Engineer: The target is bacterial holo-[acyl-carrier-protein] synthase: MIFGIGVDIVKISRIKNMKSCDKFAKKILSDKELSNFNELDENSKISYLSKQFAAKEAFSKAFGTGISGDVRLKEIRILRNENGKPYMHAGKVLKKHMDNLGIREAHVSLSDEDNYVIAYALLER

The starting antibody Fv is: VH: EVQLVESGGGLVQPGGSLKLSCAASGFTFSDYGMNWVRQAPGKGLEWVARINSKSNNLDTYYADSVKDRFTISRDDSKNTAYLQMNNLKTEDTAVYYCARSDDSDSYDLPYWGQGTLVTVSS VL: QTVVTQEPSLTVSPGGTVTLTCGSSTGAIDVFDYVNWVQQKPGQAPRGLIGSDMSRFSGTPARFSGSLLGGKAALTLSGVQPEDEAEYYCLLELAEGAVFGGGTKLTVL

Analyst: All structures and binding effects here are computational predictions, with no experimental measurements behind them.

Engineer: Numbering each chain sequentially, with H: and L: for the antibody's heavy and light chains, what comes of H:aspartate 105 to glutamate with L:aspartate 53 to proline?

Analyst: The pair is strongly disfavored by the calculation. Originally, H:Asp105 in CDR-H3 makes a backbone hydrogen bond to target Lys23, while L:Asp53 in CDR-L2 lies against target Lys27 and forms a salt bridge with Lys74. The variant has no reliable pose. Proline removes a charge and constrains the loop, but either replacement could be responsible.

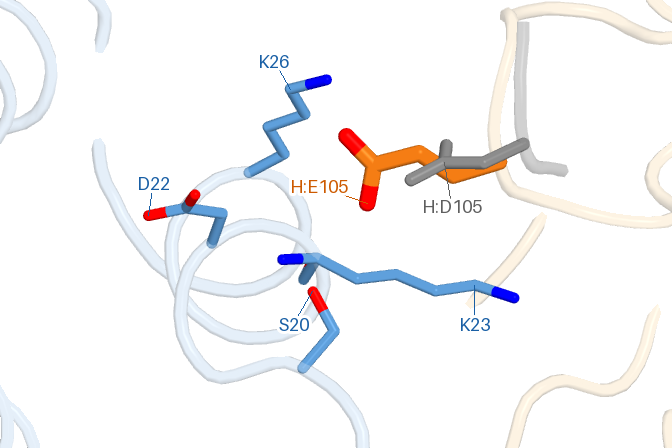
H:aspartate 105 to glutamate is overlaid on the earlier pose near target Lys23 and Lys26, with the old side chain gray, the new one orange and target residues blue. Here and below, any dashes link polar atoms that lie close in one sampled model; the text counts only contacts that most of the models share.

Engineer: What about L:phenylalanine 32 to tyrosine with L:serine 52 to tyrosine?

Analyst: They are predicted to be very damaging. L:Phe32 in CDR-L1 nestles against target Arg14, Met18, Phe24 and Phe53, whereas L:Ser52 only grazes Lys27. The new contacts are uncertain. A hydroxyl may suit that largely nonpolar patch poorly, or a ring may be too bulky in place of serine.

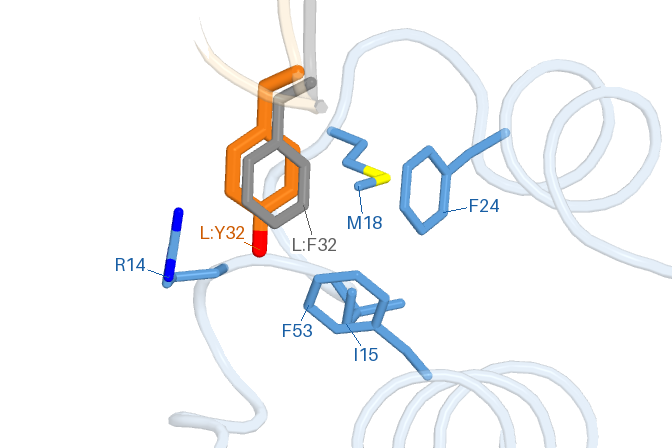
L:phenylalanine 32 to tyrosine is overlaid on the earlier pose among target Arg14, Met18, Phe24 and Phe53.

Engineer: And L:aspartate 53 to lysine with L:alanine 95 to tryptophan?

Analyst: This trial is far inferior by the score, with no dependable placement. Lysine puts a positive charge where aspartate pairs with target Lys74, so repulsion is plausible. Tryptophan also adds bulk in CDR-L3, where alanine just brushes target Lys19.

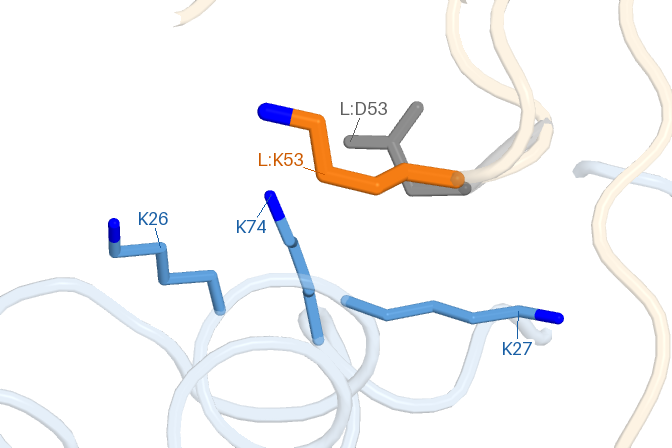
L:aspartate 53 to lysine is superimposed on the earlier pose beside target Lys27 and Lys74.

Engineer: How does L:serine 55 to glycine fare?

Analyst: It is predicted to be harmless, leaving the ranking essentially unchanged. The CDR-L2 serine has no consistent target contact and glycine only skims target Arg72, so little seems at stake. The starting sequence remains the working design.

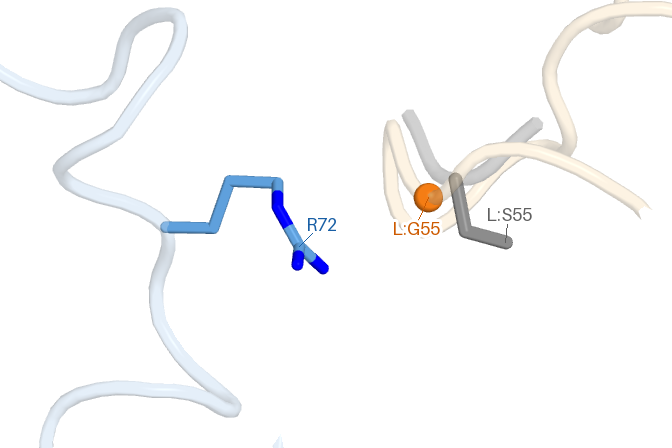
L:serine 55 to glycine is shown with target Arg72.

Engineer: What does L:aspartate 53 to glutamine do?

Analyst: It is predicted to destabilize the complex severely, and no trustworthy pose emerges. Glutamine is polar but neutral and longer, and cannot reproduce the salt bridge to target Lys74. Since this replacement comes alone, it suggests that aspartate's charge, short reach or both matter beside target Lys27 and Lys74.

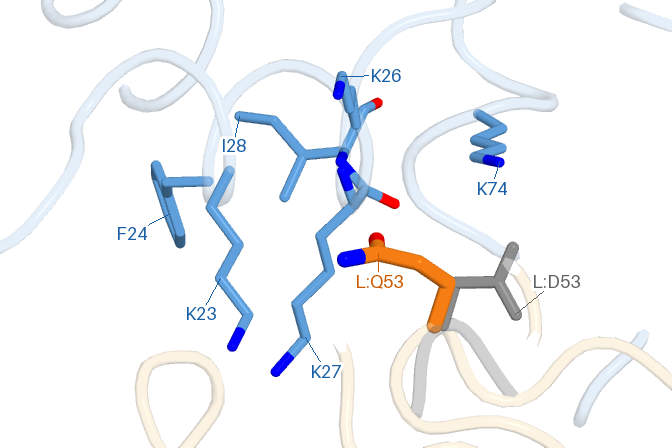
L:aspartate 53 to glutamine is overlaid on the earlier pose near target Lys27 and Lys74.

Engineer: What follows from L:tyrosine 34 to aspartate with L:methionine 54 to tyrosine?

Analyst: The combination is predicted to be very harmful. L:Tyr34 rests against target Lys23 and Lys27 and hydrogen bonds to the backbone of Phe24, while L:Met54 makes a backbone hydrogen bond to target Arg72. The variant cannot be placed reliably. Aspartate complements lysine's charge but probably cannot cover its hydrocarbon stem as a ring does, though the other replacement may contribute.

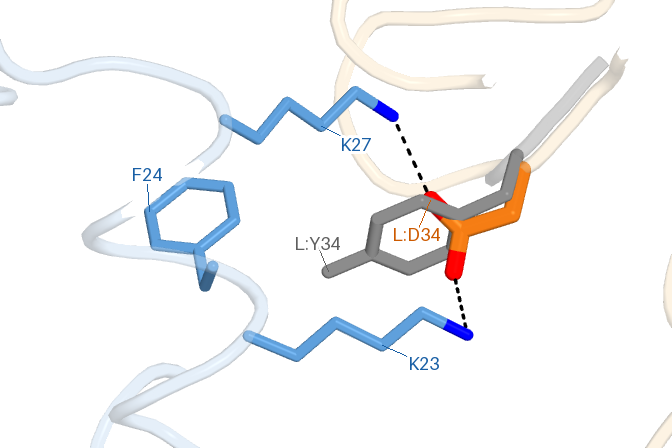
L:tyrosine 34 to aspartate appears with target Lys23, Phe24 and Lys27.

Engineer: And L:alanine 95 to aspartate?

Analyst: That is favored by the calculation and enters the working design. Alanine's glancing contact with Lys19, in a target loop, gives way to a backbone hydrogen bond. A negative charge may also suit this lysine-rich surface, although no salt bridge is predicted for the new residue.

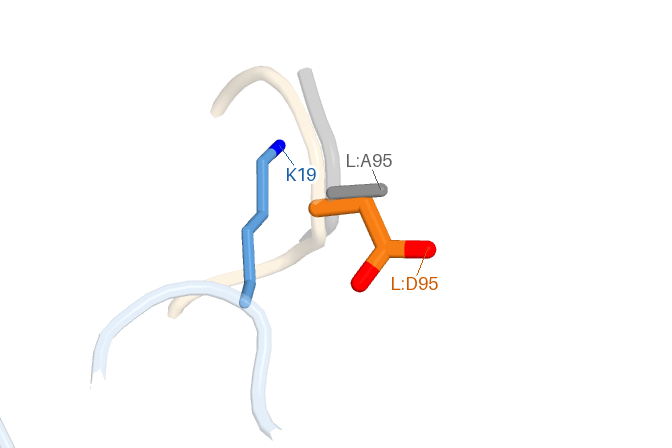
L:alanine 95 to aspartate is shown beside target Lys19.

Engineer: How about L:phenylalanine 32 to aspartate?

Analyst: Against the updated working design, it is far inferior by the score, and its pose is unresolved. The ring that contacts target Arg14, Met18, Phe24 and Phe53 is gone. Any attraction to the arginine presumably fails to repay the lost packing and the cost of burying a charge.

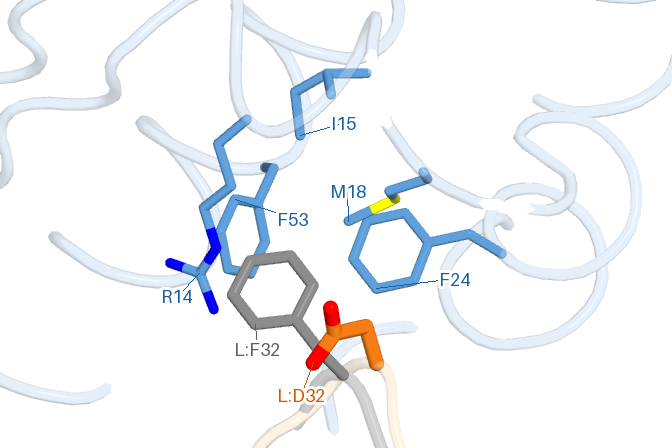
L:phenylalanine 32 to aspartate appears among target Arg14, Met18, Phe24 and Phe53.

Engineer: What happens with L:tyrosine 34 to glycine?

Analyst: Glycine is predicted to destabilize the complex greatly. It removes the side chain lying along target Lys23 and Lys27, leaving no credible arrangement. This isolates the tyrosine's importance, probably for packing, though a more flexible loop could also hurt.

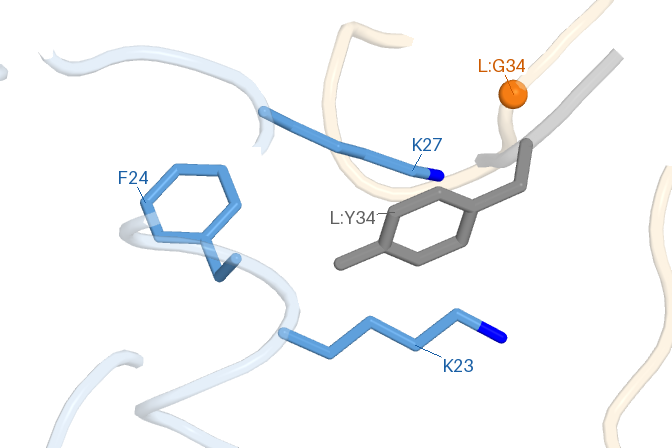
L:tyrosine 34 to glycine is shown with target Lys23, Phe24 and Lys27.

Engineer: And L:aspartate 33 to asparagine with L:methionine 54 to phenylalanine?

Analyst: They are disfavored by the calculation, so neither is kept. L:Asp33 makes a backbone hydrogen bond to target Lys27, whereas asparagine holds no stable contact. L:Met54 leans on target Ile67 in the working design, and phenylalanine reaches both Ile67 and Arg72. Meanwhile, L:Tyr34 loses its bond to the backbone of target Phe24. The added packing apparently does not offset these losses.

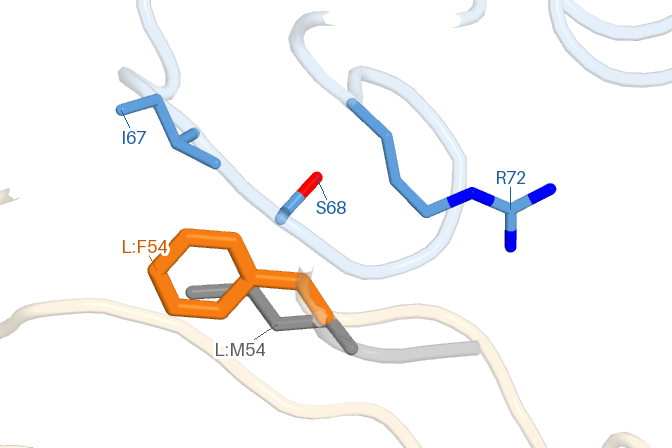
L:methionine 54 to phenylalanine appears beside target Ile67, Ser68 and Arg72.

Engineer: What about L:valine 35 to leucine with L:methionine 54 to aspartate?

Analyst: This pair is predicted to be advantageous, and both carry forward. Neither L:Val35 nor L:Leu35 steadily contacts the target. L:Asp54 gives up packing against target Ile67 for a faint contact with Arg72. Elsewhere, L:Gly66 gains a backbone hydrogen bond to that arginine, and L:Ser67 loses contact with target Ser68. Charge complementarity or a small loop shift may help, but neither replacement can be credited alone.

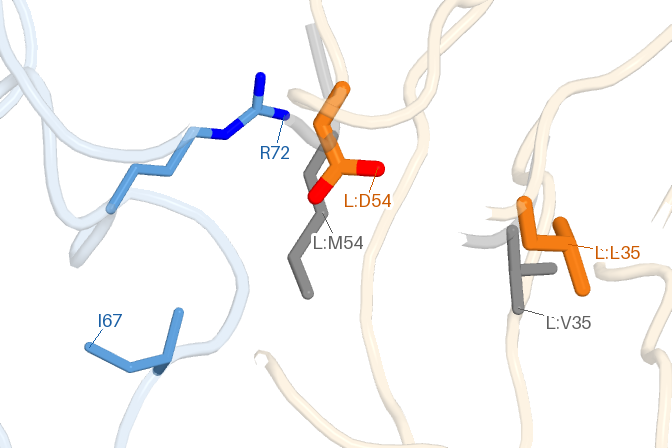
L:methionine 54 to aspartate and L:valine 35 to leucine are shown with target Ile67 and Arg72.

Engineer: How does L:valine 31 to threonine with L:tyrosine 34 to methionine compare?

Analyst: It is predicted to be highly damaging, which the contacts do not readily explain. Threonine retains valine's backbone hydrogen bond to target Lys27 and its packing against Phe53. Methionine still meets target Lys23 and Lys27, and adds Phe24. One possible penalty is that H:Arg50 now lies near target Lys23, bringing two positive charges together.

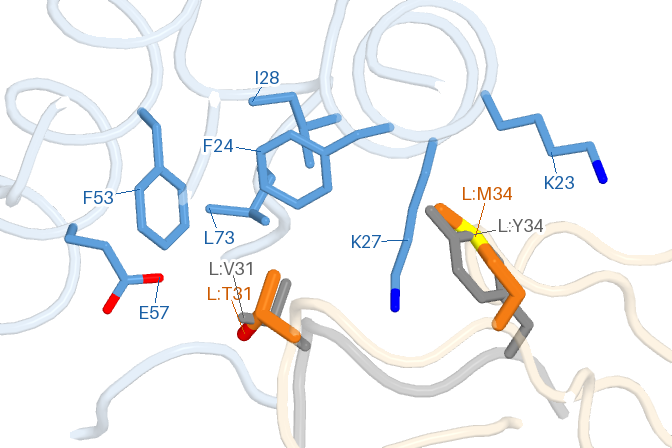
L:valine 31 to threonine and L:tyrosine 34 to methionine appear with target Lys23, Phe24, Lys27 and Phe53.

Engineer: And H:aspartate 105 to asparagine with H:tyrosine 107 to tryptophan?

Analyst: The variant is superior by the score and becomes the working design. H:Asn105 preserves the backbone hydrogen bond to target Lys23, suggesting that this bond needs no negative charge. H:Trp107 lightly touches the same lysine, where tyrosine has no persistent contact. These small differences leave the source of the gain unclear.

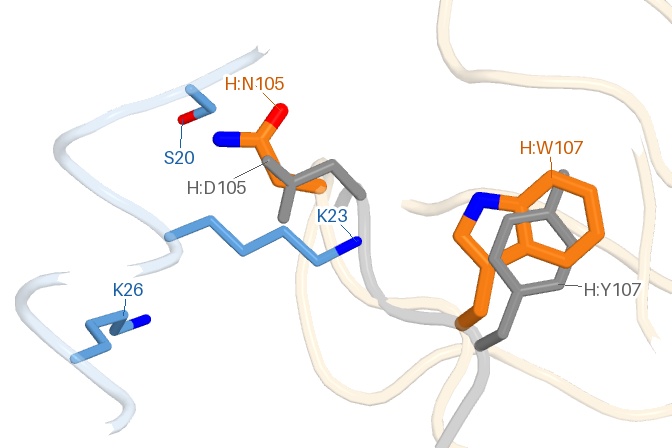
H:aspartate 105 to asparagine and H:tyrosine 107 to tryptophan are shown near target Ser20, Lys23 and Lys26.

Engineer: What comes of L:tyrosine 34 to glutamate with L:aspartate 53 to threonine?

Analyst: Together they are heavily disfavored by the calculation and are not retained. The new geometry is uncertain, but both the ring against target Lys23 and Lys27 and the carboxylate paired with Lys74 are removed. The earlier single replacements suggest that either loss could be costly.

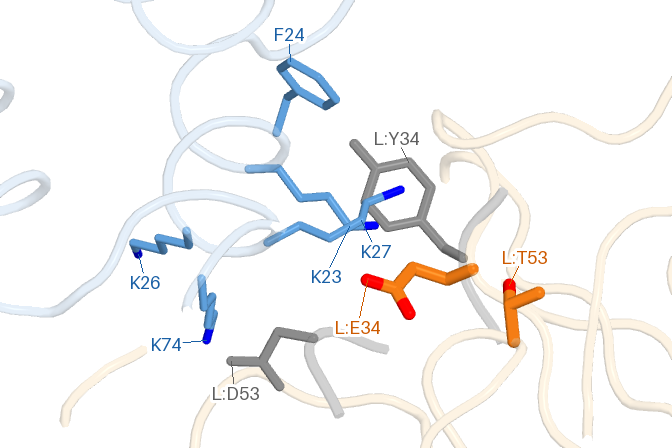
L:tyrosine 34 to glutamate and L:aspartate 53 to threonine appear with target Lys23, Lys27 and Lys74.

Engineer: Which design ranks highest overall?

Analyst: The one carrying H:Asn105, H:Trp107, L:Leu35, L:Asp54 and L:Asp95. It is far superior to the start by the score, and its interface is predicted with confidence. Its sequence is: VH: EVQLVESGGGLVQPGGSLKLSCAASGFTFSDYGMNWVRQAPGKGLEWVARINSKSNNLDTYYADSVKDRFTISRDDSKNTAYLQMNNLKTEDTAVYYCARSDDSNSWDLPYWGQGTLVTVSS VL: QTVVTQEPSLTVSPGGTVTLTCGSSTGAIDVFDYLNWVQQKPGQAPRGLIGSDDSRFSGTPARFSGSLLGGKAALTLSGVQPEDEAEYYCLLELDEGAVFGGGTKLTVL

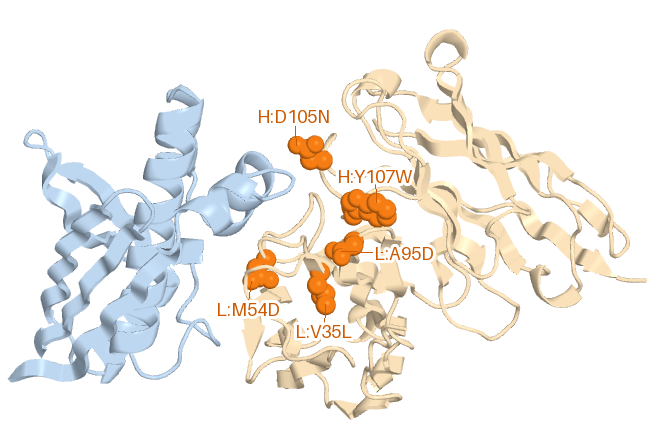
The whole final complex shows the target in pale blue and the binder in pale orange, with side chains that differ from the start as orange spheres.

Engineer: What does this target want from a binder?

Analyst: The predictions favor nonpolar packing surrounded by well-placed acids. In the final model, L:Phe32 covers target Arg14, Met18, Phe24 and Phe53, L:Val31 meets target Phe53, Ile67 and Leu73, and L:Tyr34 lies along the target's helical Lys23 and Lys27. Salt bridges join L:Asp53, L:Glu93 and H:Asp103 to target Lys74, Lys23 and Lys26, respectively, although only the first is probed by replacement. Backbone hydrogen bonds from L:Asp33, L:Ser52, L:Asp95, H:Asn105 and the framework residue L:Leu68 complete the interface.

The calculations favor keeping the rings of L:Phe32 and L:Tyr34 and the short acid L:Asp53, while adding aspartate at the edge near target Lys19. They argue against neutralizing or reversing the charge facing target Lys74, and against trading those rings for acids simply because the target surface is positive.